Designing a minibinder against the HTH-type transcriptional regulator AdhR

Target, AdhR from Streptomycetaceae: MTVMETTSTTSTASADSCAGPPRQPRRPDGQDKYTISEVVTLTGLTAHTLRWYERIGLMPHIDRSHTGQRRYRNRDLDWLDLVGKLRLTGMPVADMVRYAELVREGDHTYAERFDLLKSTRDDVLSRIAELQDTLAVLDRKINFYADAGQALASERAS

Starting binder: MKKLSKKKKKYLLNFLKYFIEFLIAFFEDLNGDGDDGDEEATEEDFIKSFSEFMELNGDELERKVLN

Structure prediction before any mutation:
């Protein structure tokens, strides 16, 4: 396909056509009804996980067809994208459910949302610090063996 | 101390709560309530779904409760 010299919009818009389009492009707003099977294809999550998300309040109030089958919208897919990112931060499920609650309650909850996300940020920074401490231990071990190897090389040269 | 701390107990209870909800949702799927029509749950479906549950819940449990 054509080499992309274009303005890079956010993420994988048309600029990533050489990697291929998303498996299922977003339908126009107003015509956006997705079955649970289509959402499985788009997200890689199982249908059971999507129902579990609804059950625990992470994604309540999914629209239903007249026969009771779940019908997802673009906004639900956008929400799943955000949930995926929050998952990568290690945010506990209870906190993600609380965050979802706060979002549904409206703008008066912005301060609580801020506190929740800041708490998650602090936890991530703490885990980074733990990894940095572990790296320092590893570096000390590496330096010890490098020094031992140098000492052996010097002994051989003398 | 052999006792679970208050904080560890909270994380364990949250894990159990969400696991119970996971099981309830899975057994509802086995009853075939028509959400996707004829789709039947398989052993493979359970294993994949449980793996996804453990990705969300297991690392925290291990880090906060077991270690």
């Amino acid at each position: 396909m054509t080499v992309m010299e274009t303005t890079s919009t956010t993420s994988t818009a048309s600029a990533d056509s050489c990697a291929g389009p998303p498996r299922q492009p977003r339908r126009p707003d107003g015509q956006d009804k997705y079955t649970i099977s289509e959402v499985v294809t788009l997200t890689g999550l199982t249908a059971h996980t999507l129902r579990w998300y609804e059950r625990i309040g992470l994604m309540p109030h999914i629209d239903r067809s007249h026969t009771g089958q779940r019908r997802y919208r673009n906004r639900d897919l956008d929400w799943l994208d955000l949930v995926g990112k929050l998952r990568l931060t290690g945010m506990p499920v209870a906190d993600m459910v609380r965050y979802a609650e706060l979002v549904r309650e409206g703008d008066h909850t912005y301060a609580e949302r801020f506190d929740l996300l800041k708490s998650t940020r602090d936890d991530v920074l703490s885990r980074i610090a733990e990894l940095q401490d572990t790296l320092a231990v590893l570096d000390r071990k590496i330096n010890f063996y490098a020094d031992a190897g140098q000492a052996l090389a010097s002994e051989r040269a003398s | 101390m052999k006792k679970l701390s208050k904080k560890k107990k909270k994380y364990l209870l949250n894990f159990l709560k969400y696991f119970i909800e996971f099981l309830i949702a899975f057994f509802e799927d086995l009853n075939g309530d028509g959400d996707d029509g004829d789709e039947e749950a398989t052993e493979e479906d359970f294993i994949k779904s449980f793996s996804e549950f453990m990705e969300l819940n297991g690392d925290e449990l291990e880090r906060k409760v077991l270690n």

All structures and outcomes described here were predicted by computation, and none was measured experimentally.

1. The first mutation was p.Phe22Asn, in binder helix 1, where the ring lay against the target's His48 and Trp52. The predicted effect was negative, and the starting design stayed. The mutant could not be placed reliably on the target, which suggests that a small amide cannot replace this aromatic packing.

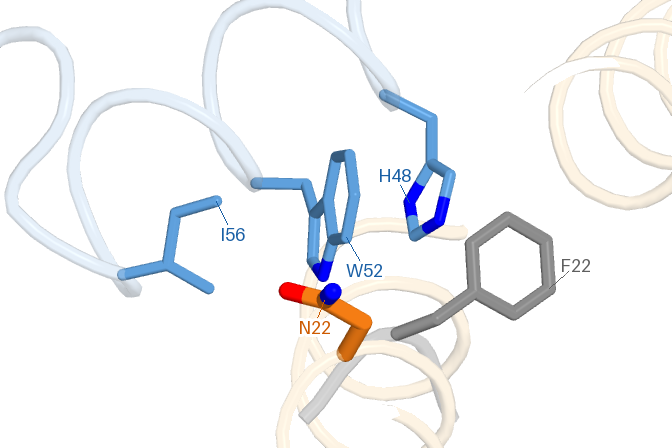
p.Phe22Asn overlaid on the earlier pose near target His48, Trp52 and Ile56, with the old side chain gray, the new one orange and target residues blue. The close-ups each come from a single predicted structure, whose polar contacts are dashed; the discussion ignores those that don't recur across predictions.

2. In helix 2, p.Leu56Phe enlarged a residue resting on the target's Trp52, Tyr53 and Arg87. The modelled interface was essentially unchanged, so leucine stayed. Phenylalanine also reached target Val93 and Met96, but binder Phe22 lost its backbone hydrogen bond to target His48, possibly offsetting the gain.

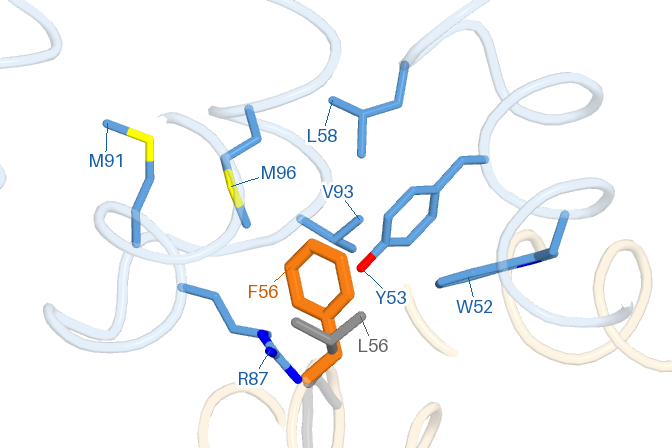
p.Leu56Phe among target Trp52, Tyr53, Arg87, Val93 and Met96.

3. Binder Ala25 only grazed the target's His48, Trp52 and Arg55 before p.Ala25Thr. The modelled interface improved, making this the best design so far. Threonine nestled against target His48, Arg51 and Trp52 and hydrogen-bonded to Arg55. It probably filled spare room while offering the arginine a hydroxyl, outweighing the lost hydrogen bond between binder Asp29 and target His48.

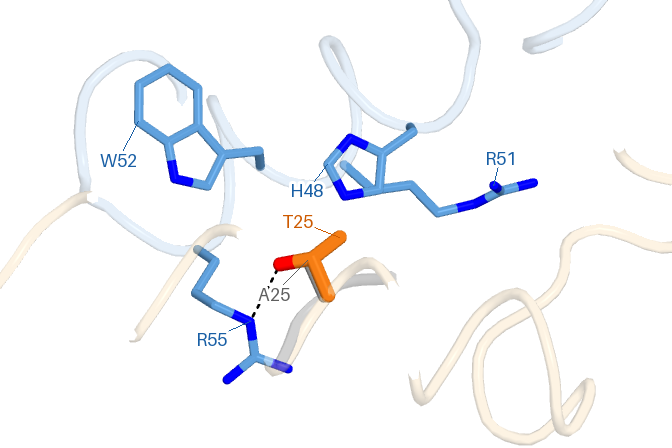
p.Ala25Thr with target His48, Arg51, Trp52 and Arg55.

4. Next, p.Asp29Glu lengthened a helix 1 acid that formed a salt bridge with target Arg51. The predicted effect was negative, and aspartate was kept. Glutamate still touched Arg51 but paired with target Arg70 instead, while binder Tyr18 lost contact with target Trp52 and Ile56. Reach seems to matter here as well as charge.

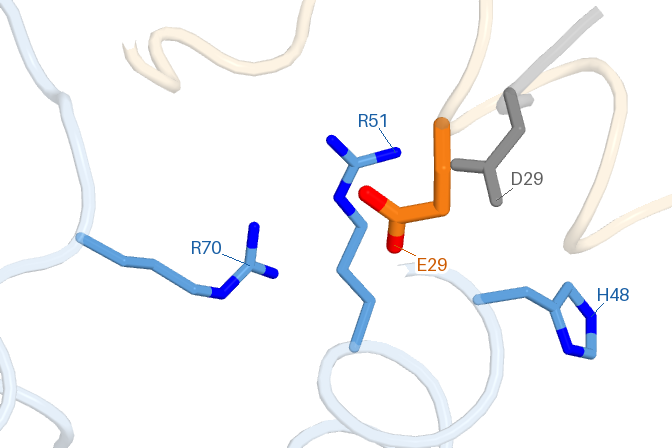
p.Asp29Glu near target His48, Arg51 and Arg70.

5. With p.Glu52Gln, the charge was removed from a helix 2 residue that touched target Leu45 and hydrogen-bonded to Thr49. The predicted effect was positive, and the mutant became the best design so far. Glutamine kept those contacts and added hydrogen bonds to the backbone of target Gly44 and Thr46. An amide can donate hydrogen bonds where a carboxylate only accepts them, which likely suits this loop.

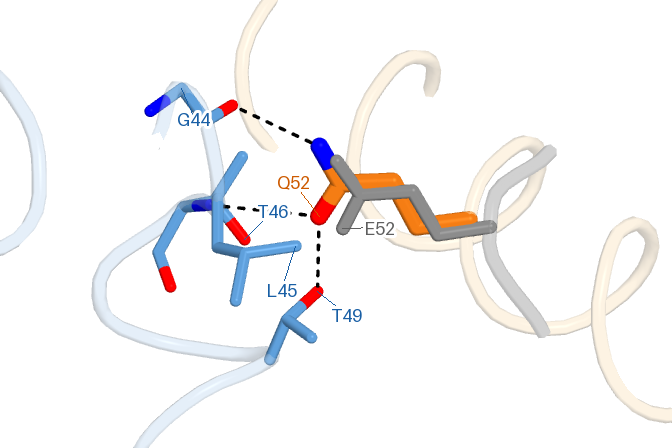
p.Glu52Gln beside target Gly44, Leu45, Thr46 and Thr49.

6. The mutation p.Glu21Leu replaced a helix 1 acid that lay along target Arg55 and Ile56 and paired with the arginine's charge. Its predicted effect was neutral, and it was not adopted. Leucine kept the packing without the salt bridge, so the charge appears dispensable.

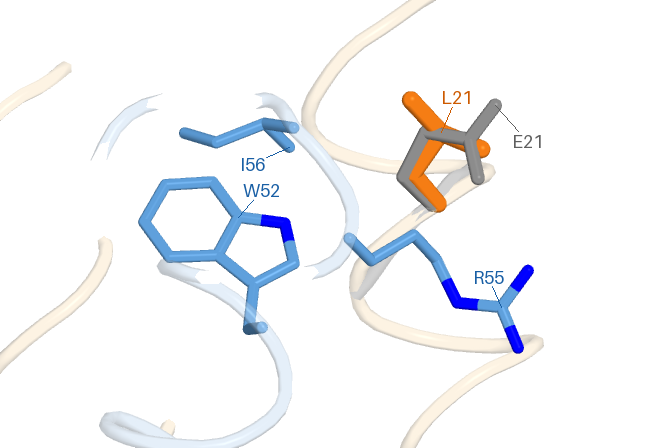
p.Glu21Leu near target Trp52, Arg55 and Ile56.

7. Binder Phe53 leaned on target Trp52 from helix 2, and p.Phe53Leu removed its ring. The modelled interface deteriorated, so phenylalanine stayed. Leucine still touched Trp52, but binder Tyr18 no longer packed against that tryptophan, nor binder Asp29 against target Arg51. The ring's shape may help seat the surrounding residues.

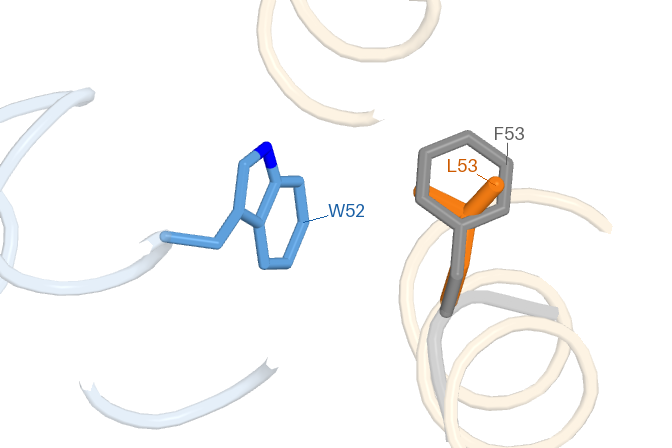
p.Phe53Leu against target Trp52.

8. In helix 1, p.Ile24Asp put an acid where isoleucine had rested against target Arg55. The predicted effect was negative, and the mutation was dropped. Aspartate formed a salt bridge with Arg55, but that apparently did not repay the lost nonpolar packing. Aspartate is also a poor helix former.

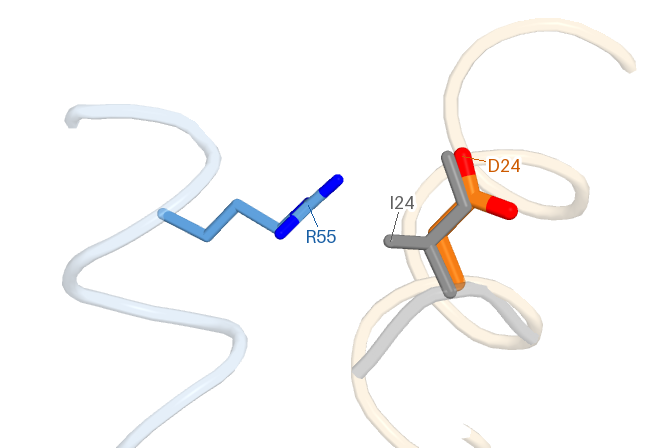
p.Ile24Asp beside target Arg55.

9. Then p.Phe22Glu swapped the ring contacting target His48 and Trp52 for a charged side chain. The modelled interface deteriorated sharply, and phenylalanine remained. As with asparagine, no dependable binding arrangement emerged. Both results point to a hydrophobic anchor, with a charge probably especially costly to bury.

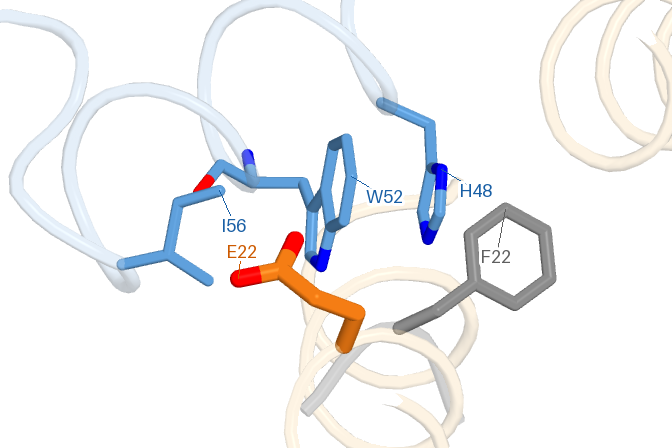
p.Phe22Glu overlaid on the earlier pose near target His48, Trp52 and Ile56.

10. The mutation p.Lys48Asn shortened a helix 2 residue that lay against target Thr46 and hydrogen-bonded to the Gly44 backbone. Its predicted effect was negative, so lysine stayed. Asparagine hardly reached Thr46 and lost the hydrogen bond, likely because it was too short. Binder Phe22 also slipped off target Trp52.

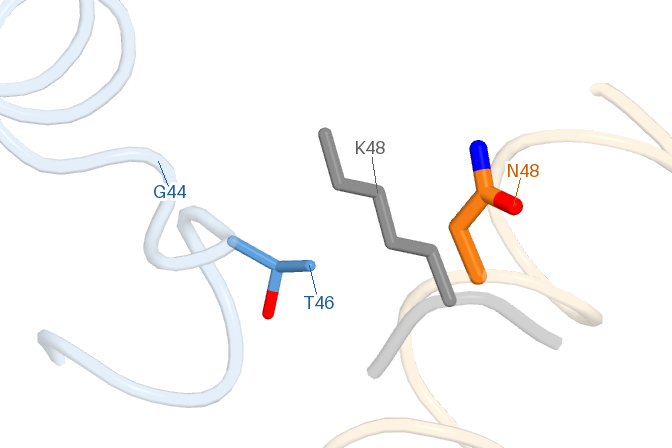
p.Lys48Asn near target Gly44 and Thr46.

11. With p.Ile24Phe, the binder isoleucine touching target Arg55 became an aromatic residue. The modelled interface deteriorated, and the mutant was set aside. The ring still lay against Arg55, so the contacts offer no clear explanation. Together with the aspartate result, this suggests a preference for a compact aliphatic side chain.

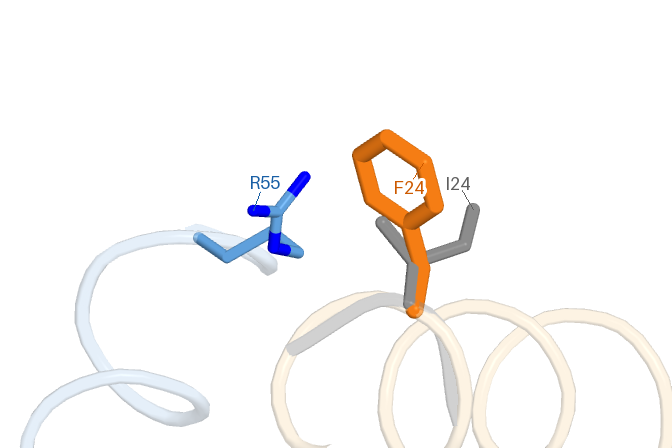
p.Ile24Phe beside target Arg55.

12. In the binder's loop, p.Asp36Asn neutralized an acid that formed salt bridges with target Arg51 and Arg70, hydrogen-bonded to the Arg70 backbone and touched Ile36. The predicted effect was negative, and aspartate was retained. Asparagine held no lasting contact with the target. Since the two are similar in size, charge probably held this position in place.

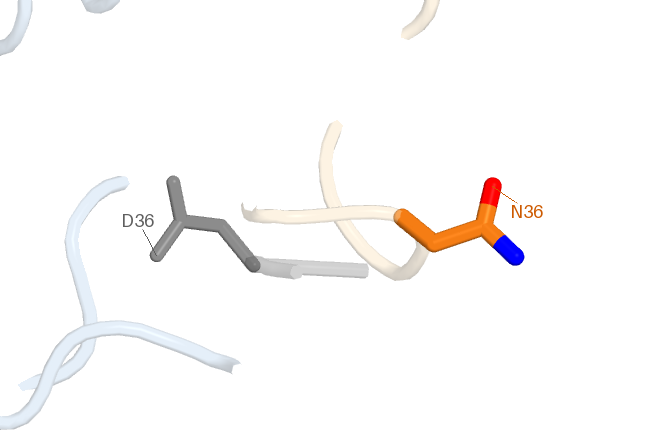
p.Asp36Asn with the old binder overlaid on the new pose and no target residue near enough to draw.

13. The mutation p.Phe53Tyr added a hydroxyl to the binder ring that met target Trp52. The modelled interface deteriorated, leaving phenylalanine in place. Tyrosine kept that contact, but binder Tyr18 came away from target Trp52 and Ile56. As with leucine, a change of shape here seems to have unsettled helix 1.

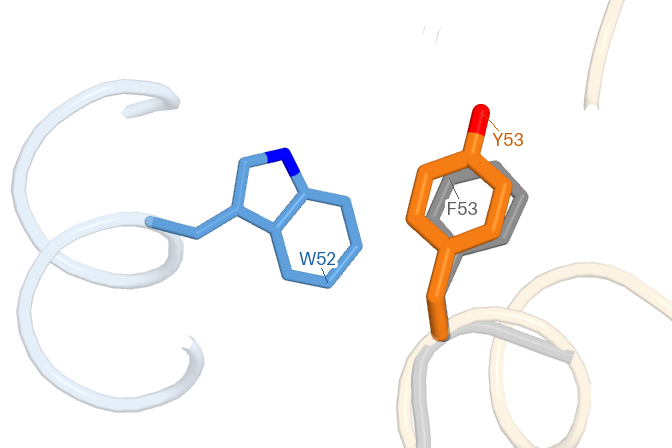
p.Phe53Tyr against target Trp52.

14. Binder Glu55 made only glancing contact with target Arg87 before p.Glu55Val. The predicted effect was negative, and the mutation was discarded. Valine did settle against Arg87, so the contacts do not account for the result. Losing a negative charge near the arginine, or valine's low helix propensity, may have contributed.

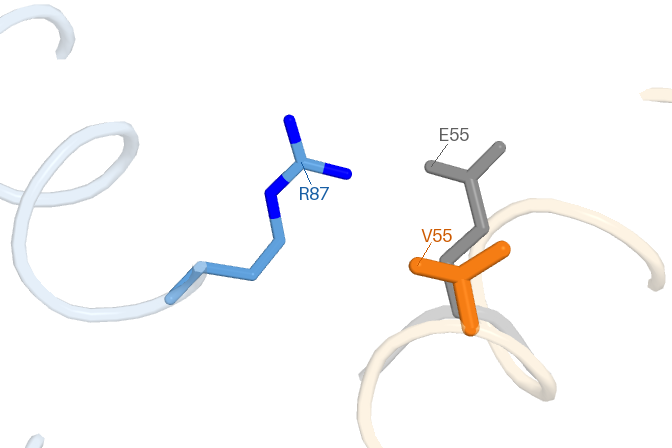
p.Glu55Val beside target Arg87.

15. Further along helix 2, p.Asn57Met replaced a residue that just brushed target Trp52 and Val93. The modelled interface improved, and this became the best design so far. Methionine made firm contact with Val93, although binder Tyr18 stopped packing against target Trp52. A long, flexible, nonpolar side chain probably fits this hydrophobic patch better than a short amide.

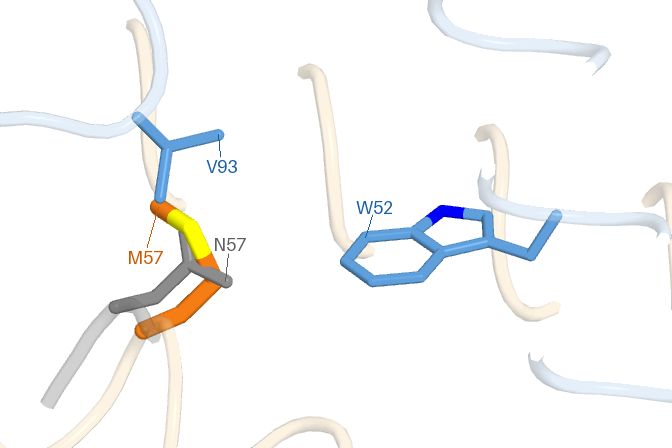
p.Asn57Met near target Trp52 and Val93.

16. The mutation p.Arg63Lys altered a helix 2 residue that hydrogen-bonded to the backbone of target Gly90 and sat near the like charge of Arg127. The predicted effect was neutral, so arginine stayed. Lysine made no persistent target contact. Losing the hydrogen bond may have been balanced by less repulsion, or neither mattered much.

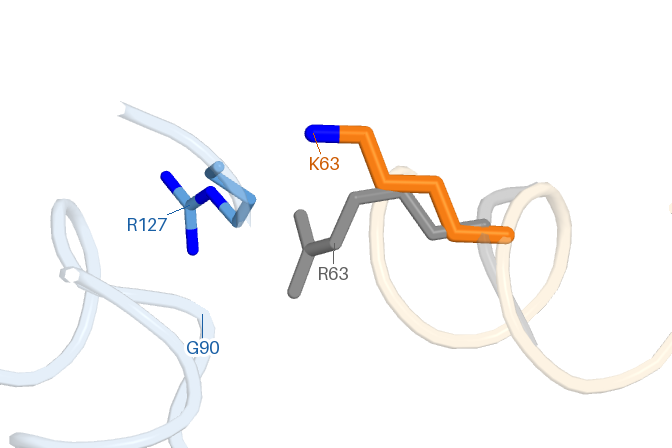
p.Arg63Lys near target Gly90 and Arg127.

17. With p.Leu56Ile, the branching changed in a binder residue now touching target Trp52, Tyr53, Arg87 and Val93. The modelled interface held about level, and leucine was kept. Isoleucine lost Val93, while binder Met57 gained contact with target Trp52. Given the phenylalanine result, this site seems to accept various hydrophobic shapes.

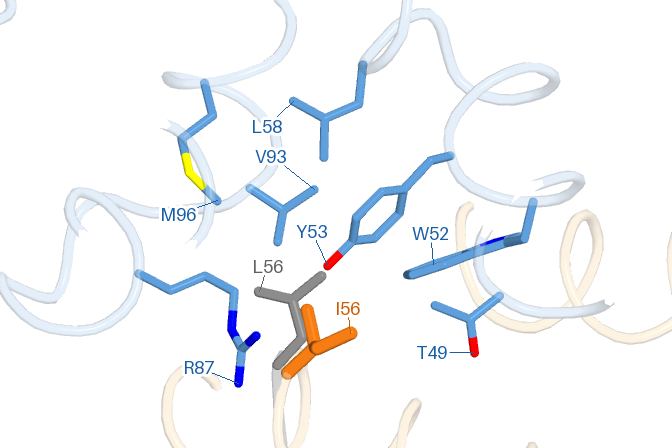
p.Leu56Ile among target Trp52, Tyr53, Arg87 and Val93.

18. The mutation p.Glu21Leu came up again, now alongside binder Met57, with the glutamate still touching target Ile56 and salt-bridged to Arg55. The predicted effect was again neutral, and glutamate stayed. Leucine preserved the packing against both, supporting the idea that this salt bridge is optional.

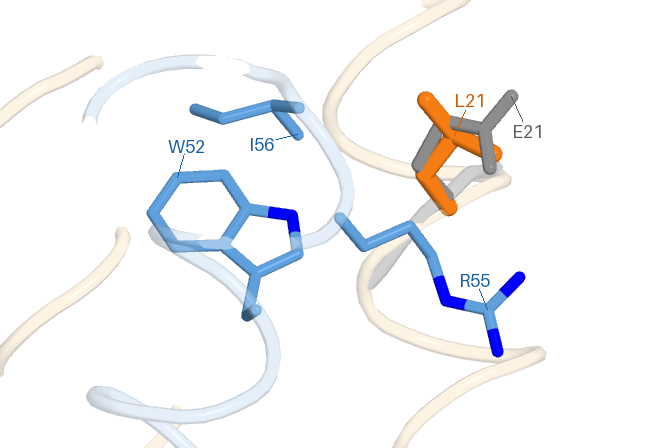
p.Glu21Leu with target Trp52, Arg55 and Ile56.

19. In helix 1, p.Phe26Trp enlarged a ring resting on target His48. The modelled interface showed little change, and the mutation was not carried forward. Tryptophan kept the packing and gained a backbone hydrogen bond with His48, while binder Asp35 lost its salt bridge to target Arg64. Either aromatic appears adequate.

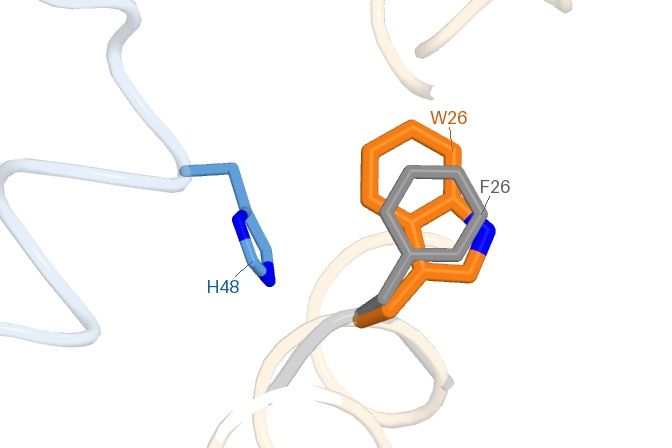
p.Phe26Trp against target His48.

The best design overall carried p.Ala25Thr/p.Glu52Gln/p.Asn57Met. Its modelled interface was confidently predicted and greatly improved over the start.

Final binder: MKKLSKKKKKYLLNFLKYFIEFLITFFEDLNGDGDDGDEEATEEDFIKSFSQFMELMGDELERKVLN

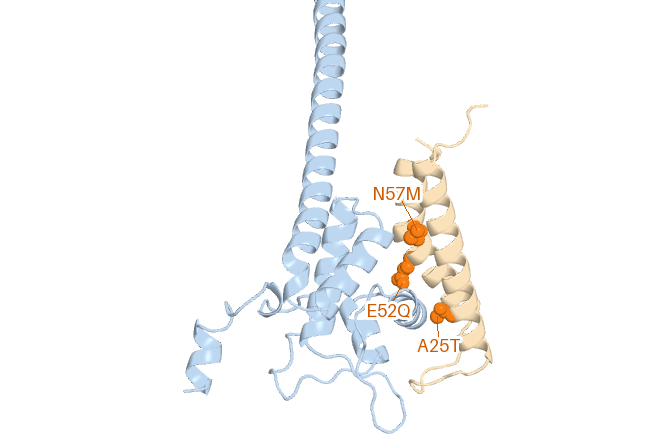
The final complex, with the target pale blue, the binder pale orange and side chains that differ from the start as orange spheres.

For this target, the predictions favor a hydrophobic center around its His48, Trp52 and Val93. On the binder, that means phenylalanine at 22 and 53, an aromatic at 26, a hydrophobic side chain at 56 and methionine at 57. Binder Tyr18 also contacts this patch but was never varied.

Around that center, the predictions favor closely fitted polar groups. Binder Thr25 hydrogen-bonds to target Arg55, binder Gln52 engages the backbone of the target's Gly44 to Thr46 loop, and the long binder Lys48 reaches Thr46. Aspartates at binder positions 29 and 36 meet the target's basic patch at Arg51 and Arg70. Binder positions 21 and 63 look more forgiving.

The changes predicted to be unfavorable are polar residues at binder position 22, leucine or tyrosine at 53, a longer acid at 29, a neutral amide at 36, a shorter side chain at 48 and valine at 55. Position 24 is best left as isoleucine, since neither a new salt bridge nor a larger ring made up for replacing it in the models.